Changes to a three-helix minibinder against Streptomyces PriA

The surface the binder covers is a patch of short strands and connecting loops, mixing nonpolar, polar and charged side chains. It belongs to primosome assembly protein PriA from Streptomyces, and the sequence used here may be a single domain of that protein. Every structure and binding outcome below is computed, and none is measured.

Target sequence: MPYIAWHPRTRRPLVVLTRSGAGARVRLVHSDTPFEVPVPELQHYPWAADPHAPPGFVAVLLDTPHAVREGDWVVVVGCARRVRAQAACSAGSRVLELEGYGKWVLAAPRVAYRRPSAGGRAP

Starting binder, 67 residues: NSENMKIYRRAMRILRRMLRNGFSKDFLRELHKELKKIYRKSEVSDSDSIIIQILIIAIEDVLEEYQ

Predicted complex (target, then binder):
């Protein structure tokens, strides 16, 4: 699992590559292009409380195409969008039907939001 | 990794190299606009439709990269 920090100023999770003094070398989850962010601008990533997540949803990392589930929310073009349906495409990829966007190929790692399956069914 | 993930990564590398080598973001915005027109016409095969979707997604991702 990569080290992920929260960047409140841009409201995005960032993969932390290195830290040196007051600066950090980071990248977006789907990107391999590094850039610099001042360390004080980074916070611990709130996996259970991501601001883009629907209430009661936790953030998960989709690092392979088969990790996605219907009902997950995927951030595309700055907006969380619900996965309404999915189908396999060639070579084991996924084509998602995202509400408010249309068809979308899951071709890179993404943060998604998922309702925990183990919600409070204790007596 | 899937073949589509390989195509996406290759597209991302090419697009970033184009920007580093002096192509404008406006050129990529025009390319994105043209690809969306082709995709909407539904005149392409199912396999070509997926490749076009991957290119559209890669352009969107490159244009949104932090810099």
């Amino acid at each position: 699992m990569p080290y992920i920090a929260w960047h409140p100023r841009t409201r995005r999770p960032l993969v932390v590559l290195t830290r040196s003094g007051a600066g950090a070398r980071v990248r977006l989850v789907h990107s391999d292009t590094p850039f610099e962010v001042p360390v004080p601008e980074l916070q611990h990533y709130p996996w259970a409380a991501d601001p883009h997540a629907p209430p009661g949803f936790v953030a998960v990392l989709l690092d392979t195409p088969h990790a996605v589930r219907e009902g997950d929310w995927v951030v595309v073009v700055g907006c969380a969008r619900r996965v309404r349906a999915q189908a396999a495409c060639s070579a084991g990829s996924r084509v998602l039907e995202l509400e408010g966007y249309g068809k979308w190929v899951l071709a890179a790692p993404r943060v998604a939001y998922r309702r925990p399956s183990a919600g409070g069914r204790a007596p | 990794n899937s073949e589509n993930m390989k195509i996406y990564r290759r597209a991302m590398r090419i697009l970033r190299r184009m920007l580093r080598n002096g192509f404008s973001k406006d050129f990529l915005r025009e390319l994105h606009k043209e690809l969306k027109k082709i995709y909407r016409k539904s005149e392409v095969s199912d396999s070509d439709s997926i490749i076009i979707q991957i290119l559209i997604i890669a352009i969107e991702d490159v244009l949104e990269e932090y810099q």

Each candidate is made from the reference, meaning the best design so far, and compared with it. The starting binder is the first reference, and it has no reliably predicted position on the target.

The first candidate carries Q53R and Y66F, both in the binder's third helix, where neither original residue has a known partner. It is predicted to bind more weakly, and both changes are dropped. It also lacks a reliable pose, so contacts cannot explain the difference.

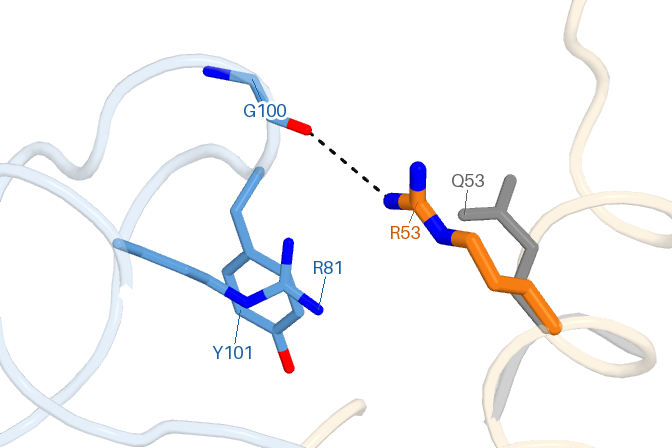
Q53R near target R81, G100 and Y101, with the old binder laid onto the new pose, the old side chain in gray, the new one in orange and target residues in blue. Only one of the repeated predictions is pictured each time, with dashes for its possible hydrogen bonds; the text goes by what most predictions agree on, which may be fewer bonds.

R9Y in the first helix comes with K33A in the second, again with no known contacts for the old residues. The pair is computed to be favorable and becomes the reference. The binder now takes a defined position, with Y9 resting against target P109 and A33 making no lasting contact. Aromatic rings pack well on proline, so the tyrosine is the likelier contributor, though the changes are not tested separately.

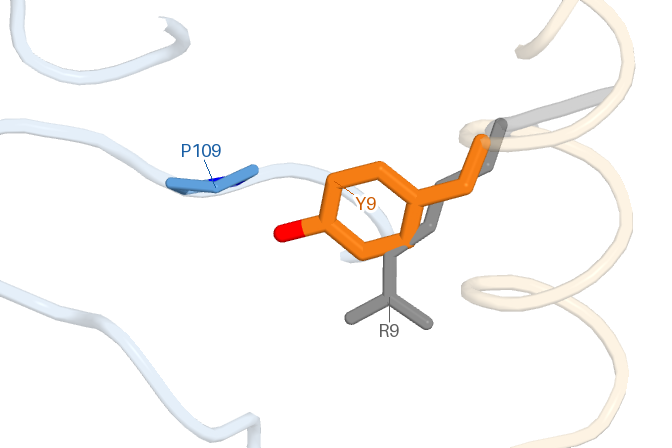
R9Y beside target P109.

D61G and E64I alter the third helix. Binder D61 forms a salt bridge with target R110, lies against target H30 and shares a backbone hydrogen bond with it, while binder E64 has a backbone hydrogen bond with target R12. The candidate is predicted to bind much more weakly and is set aside. Its placement becomes uncertain, plausibly because two acids are removed from beside the target's arginines.

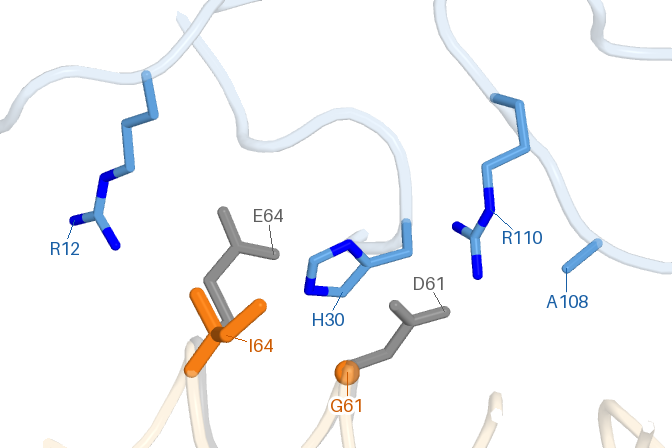
E64I and D61G, laid onto the reference pose, with target R12, H30 and R110.

The next candidate combines N4V, Y8V and E64H. Binder N4 touches and hydrogen-bonds to target S93, Y8 lies on target A108 and P109, and E64 has its backbone bond with target R12. These changes are computed to be strongly unfavorable, and the reference stays. No dependable pose remains. Valine can supply neither the asparagine's polar group nor the tyrosine's broad face, and either loss could matter.

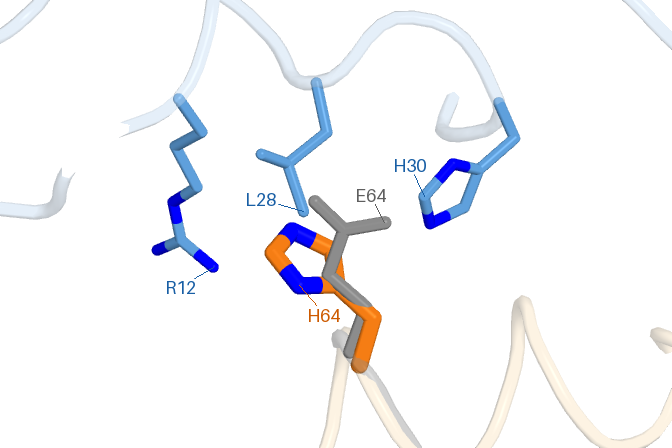
E64H, laid onto the reference pose, near target R12, L28 and H30.

S2V, I54L and I57D affect the first and third helices. Binder S2 touches target G92 and hydrogen-bonds to S93, while I54 packs against target A107 and I57 against target W104. Predicted binding is far weaker, so none is kept. The binder has no settled position, and one possible cause is the cost of putting a charged aspartate against tryptophan.

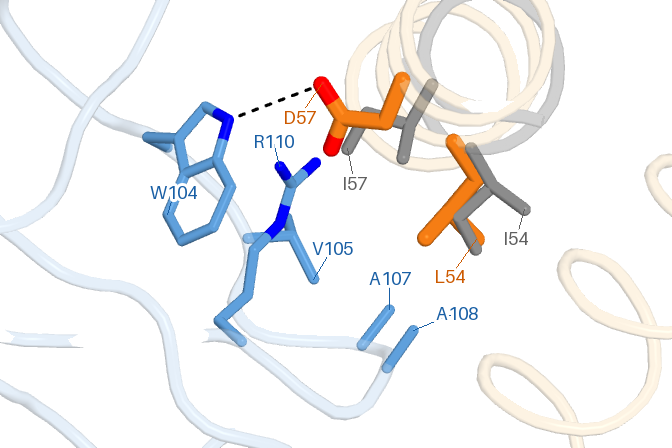
I57D and I54L with target W104, V105 and A107.

S2T, I57T and E64R replace the serine at target G92 and S93, the isoleucine on target W104 and the glutamate near target R12. This set is computed to be highly unfavorable and is discarded. The pose is again undefined. The threonines are fairly mild replacements, whereas arginine at 64 brings positive charge toward a target arginine, making it a reasonable suspect.

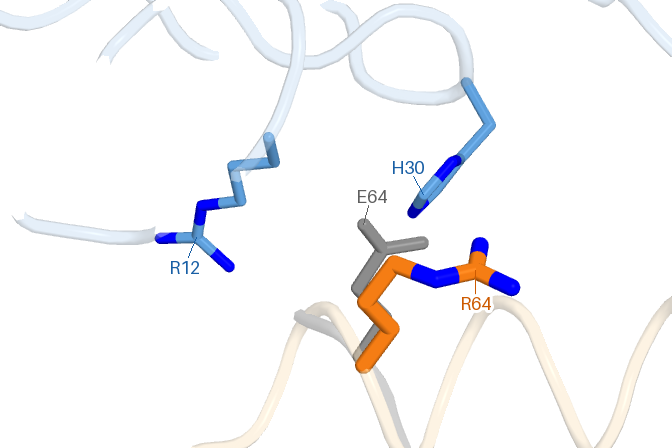
E64R, laid onto the reference pose, near target R12 and H30.

Another candidate has E3G, Q53W and D61S. Binder E3 touches target A91, and their backbones share a hydrogen bond. Q53 lies on target W104 and V105 and bonds to the V105 backbone, and D61 sits at target H30 and R110. The candidate is predicted to bind far more weakly and goes no further. It cannot be placed with confidence. Serine gives up the salt bridge, and tryptophan may be too bulky against the target strand.

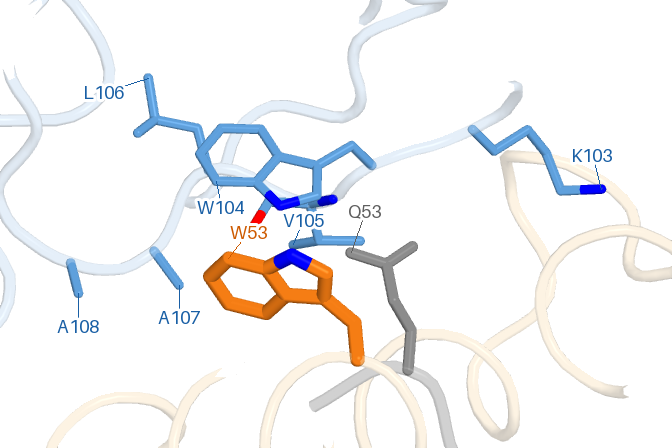
Q53W alongside target K103, W104 and V105.

Y9R, I50L and Q67D change the tyrosine on target P109, an isoleucine on target V105 and the terminal glutamine, which only grazes target R12. The result is computed to be very unfavorable, leaving the reference in place. Restoring the original arginine at 9 coincides with losing the pose even though binder A33 remains. That supports a role for Y9, although the other two changes may contribute.

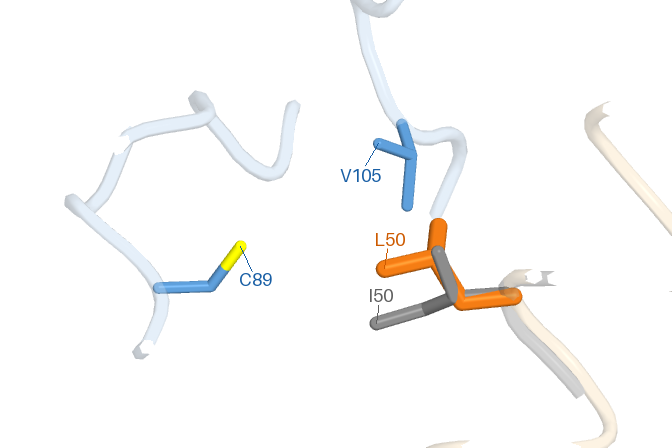
I50L, laid onto the reference pose, with target C89 and V105.

M5E, E34G and Q53L touch all three helices. Binder M5 packs against target P65, A107 and A108, E34 has no regular partner, and Q53 lies on target W104 and V105. Binding is predicted to be much weaker, and the candidate is dropped. No reliable pose emerges. Glutamate at 5 would put a charge on a nonpolar patch, and glycine could loosen the second helix.

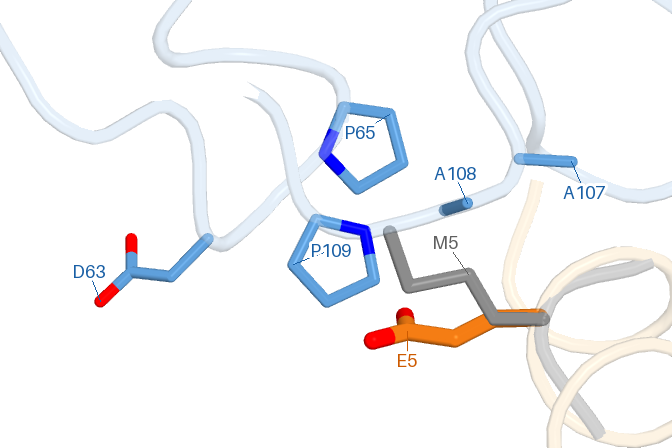
M5E, laid onto the reference pose, near target D63, P65, A107 and A108.

E3D, Q53M and D61S revisit the binder's contacts with target A91, with W104 and V105, and with H30 and R110, respectively. The combination is computed to be unfavorable and is not kept. Its position is uncertain, but the setback is smaller than with E3G, Q53W and D61S. Since both share S61, aspartate at 3, methionine at 53 or both appear easier to accommodate.

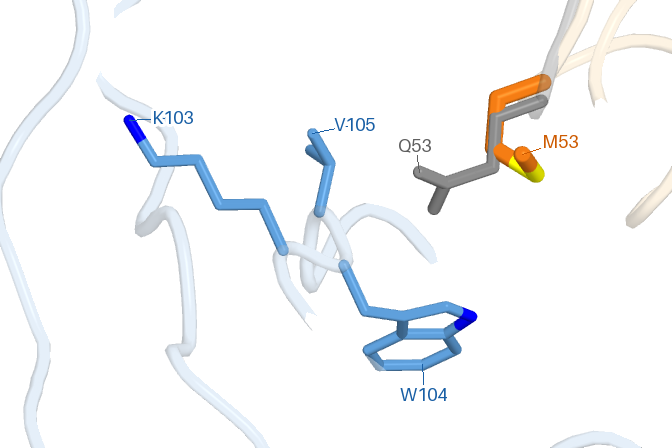
Q53M, laid onto the reference pose, with target K103, W104 and V105.

Y8L, R16H and I57E come next. Binder Y8 covers target A108 and P109, R16 hydrogen-bonds to the backbone of target H30, and I57 rests on target W104. This candidate is predicted to bind more weakly, so the reference holds. Without a trustworthy pose the cause is open, but histidine has less reach than arginine, leucine lacks a ring, and glutamate brings charge to the tryptophan.

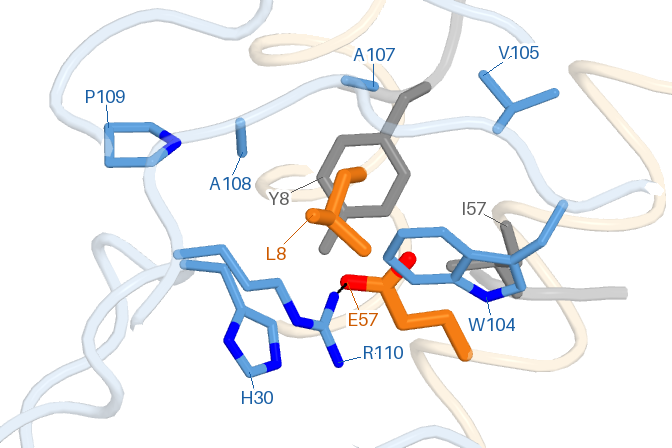
I57E and Y8L among target H30, W104, A108 and P109.

Y8N, Y9W and D61Q replace both binder tyrosines at target P109, along with the aspartate paired with target R110. Together they are computed to be strongly unfavorable and are left behind. The binder loses its defined placement. An aromatic ring at 9 is apparently not enough when position 8 shrinks and position 61 becomes neutral.

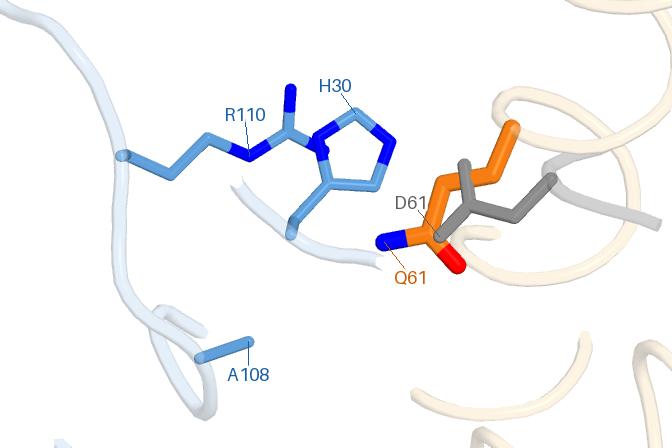
D61Q with target H30, A108 and R110.

M5E and Q53L appear again, now with Q67D. The old binder residues contact target P65, A107 and A108 from position 5, W104 and V105 from 53, and, faintly, R12 from 67. The candidate is predicted to bind much more weakly and is rejected. The pose disappears this time without E34G, which points toward one or both of the shared changes.

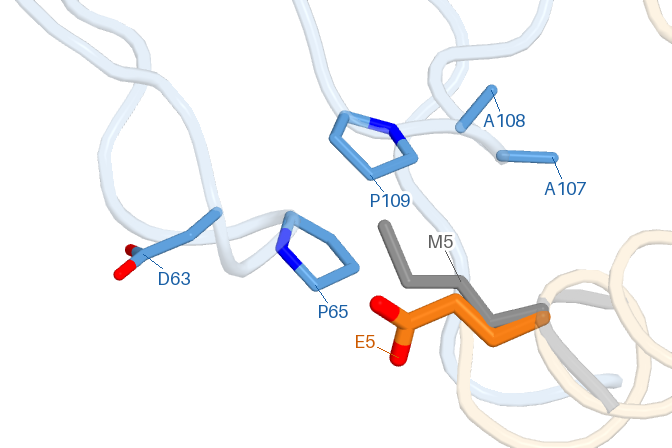
M5E, laid onto the reference pose, beside target P65, A107, A108 and P109.

Y9L, D61N and E65Y alter the tyrosine on target P109, the aspartate at target H30 and R110, and a glutamate lying on target L28 and H30. They are computed to be very unfavorable, and the reference is unchanged. No firm placement is found. Asparagine keeps the shape of aspartate without its charge, so the result fits a need for the salt bridge, though it does not isolate one.

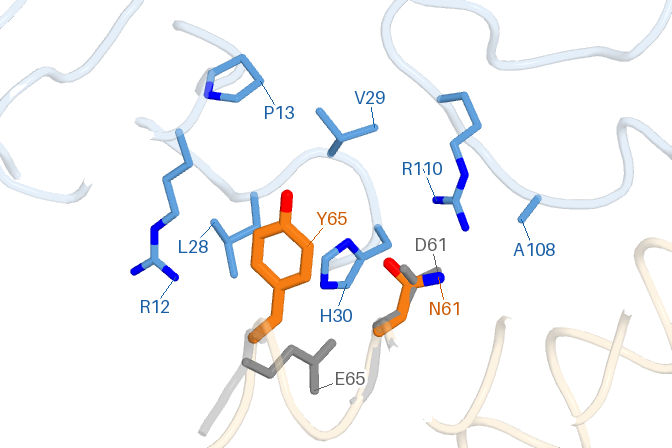
E65Y and D61N, laid onto the reference pose, near target L28, H30 and R110.

I50H, I57W and D61Q run along one face of the third helix, where the old residues meet target V105, W104 and the H30 and R110 pair, in that order. Far weaker binding is predicted, and the changes are discarded. The binder cannot be positioned reliably. Besides the lost charge at 61, two bulky rings may keep the helix from lying close to the target.

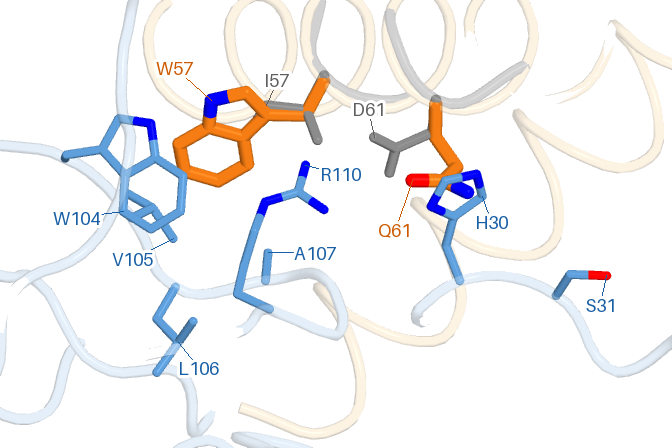
I57W and D61Q with target H30, W104, V105 and R110.

Y8K and D61R put basic residues in place of the tyrosine on target A108 and P109 and the aspartate that pairs with target R110. The pair is computed to be highly unfavorable and is not carried forward. There is no dependable pose, and repulsion from target R110, added to the loss of aromatic packing, is a likely reason.

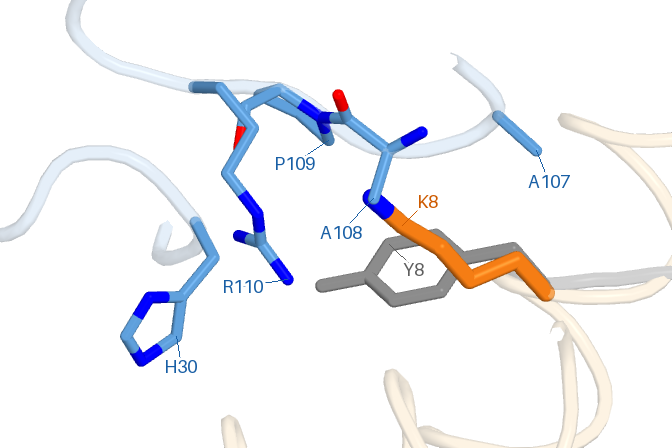
Y8K, laid onto the reference pose, near target H30, A108, P109 and R110.

N4H, S47E and Q53L are tried together. Binder N4 touches and hydrogen-bonds to target S93, S47 has no lasting contact, and Q53 lies on target W104 and V105 with a bond to the V105 backbone. This candidate is predicted to bind much more tightly and becomes the reference. H4 keeps the packing and hydrogen bond at target S93, E47 adds a hydrogen bond to target S90, and L53 packs on target K103 and V105.

The binder also shifts. Its Y8 gains target A107 and its Y9 gains target S31 and D32, while its S2, E3 and M5 lose their packing on target G92, backbone bond with target A91 and packing on target P65, respectively. A new polar link and a better nonpolar fit may both help, but no single change can be credited. Because Q53L is accepted here, M5E becomes the stronger suspect in the two candidates that combined them.

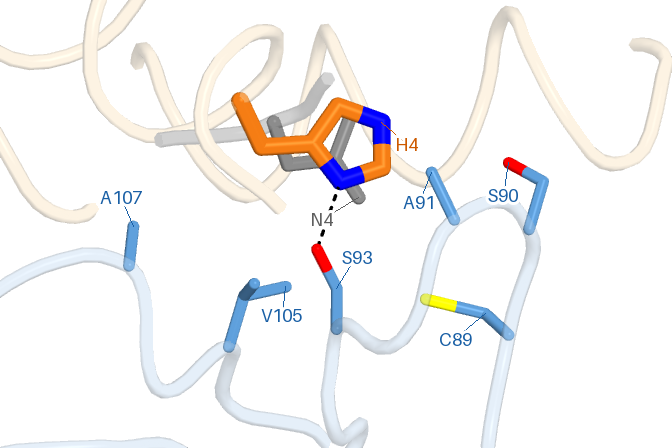
N4H with target S90, A91 and S93.

N1M and K36E change the binder's first residue, which brushes target P65, A91, G92 and S93, and a second-helix lysine with no regular contact. They are computed to be strongly unfavorable, so the reference stays. Neither new residue holds on to the target. Binder S2 and M5 regain target G92 and P65, but Y9 leaves target S31 and D32, and R16 loses a hydrogen bond to target S31. Losing hold of that loop may be the cost, though the contacts do not show how these changes cause it.

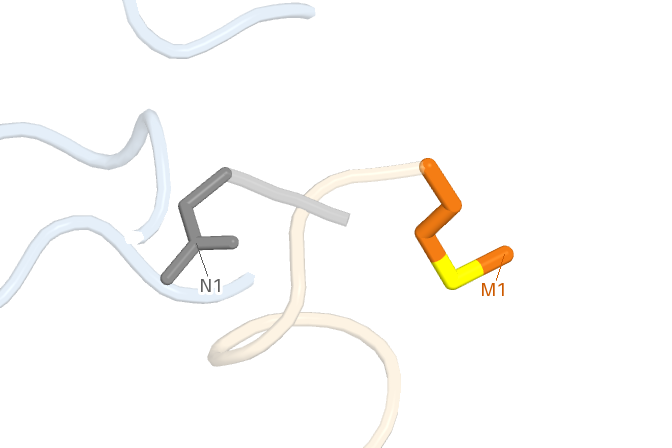
N1M, with the old binder laid onto the new pose and no target residue close enough to draw.

I7L, K41N and I57G make up the next candidate. Binder I7 and K41 have no steady partners, while I57 packs against target W104 and V105. It is predicted to bind more tightly and takes over as the reference. L7 and N41 still make no regular contact, and G57 only skims target W104. Elsewhere, binder M5 gains packing on target A107 and A108 and Y8 on target H30, while R16 loses a salt bridge with target D32. Removing the side chain at 57 may let the helices settle differently, though the other changes could be responsible. It also suggests that the earlier setbacks involving 57 came from the residues introduced or their companion changes, more than from losing isoleucine.

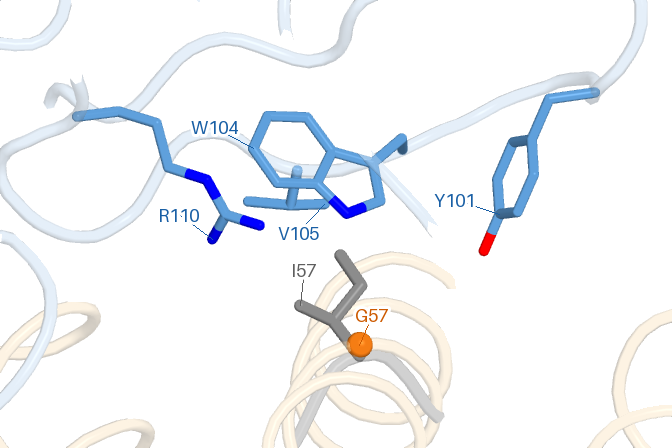
I57G with target Y101, W104, V105 and R110.

That candidate is the best design overall. It carries N4H, I7L, R9Y, K33A, K41N, S47E, Q53L and I57G, has a confidently modelled interface, and is predicted to bind far more tightly than the starting binder.

Final binder: NSEHMKLYYRAMRILRRMLRNGFSKDFLRELHAELKKIYRNSEVSDEDSIIILILIGAIEDVLEEYQ

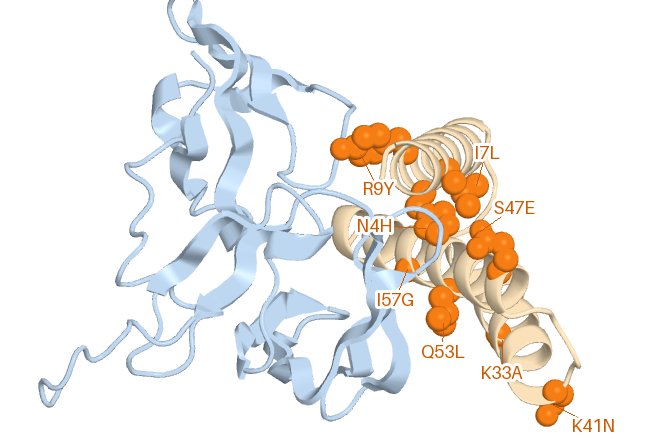
The whole final complex, with the target in pale blue, the binder in pale orange and side chains that differ from the start as orange spheres.

The predictions favor a binder that meets this target with its first and third helices, although the grouped changes leave each individual preference an inference. On the first helix, they favor a hydrogen-bonding residue such as histidine at 4 for target S93, and nonpolar methionine at 5 against target A107 and A108. Tyrosines suit 8 and 9, together covering target H30, S31, D32 and A108. Long basic side chains complete this edge, with binder R13 pairing with target D32 and binder R16 hydrogen-bonding to target S31 and T33.

On the third helix, the predictions favor aliphatic residues at 50, 53 and 54 over target C89, V95, K103 and V105, and position 57 can be as small as glycine. Acids flank this patch. Binder E47 bonds to target S90, E60 to target Y101 and D61 to target R110, while E64 sits by target R12 and V77 and E65 lies on target L28. The computed results argue against removing or reversing the charge at 61 or 64, replacing either tyrosine, putting an acid at 5 or 57, and placing tryptophan at 53 or 57. They also advise care at 1 and 36, where a pair of changes with almost no direct contact brings much weaker predicted binding.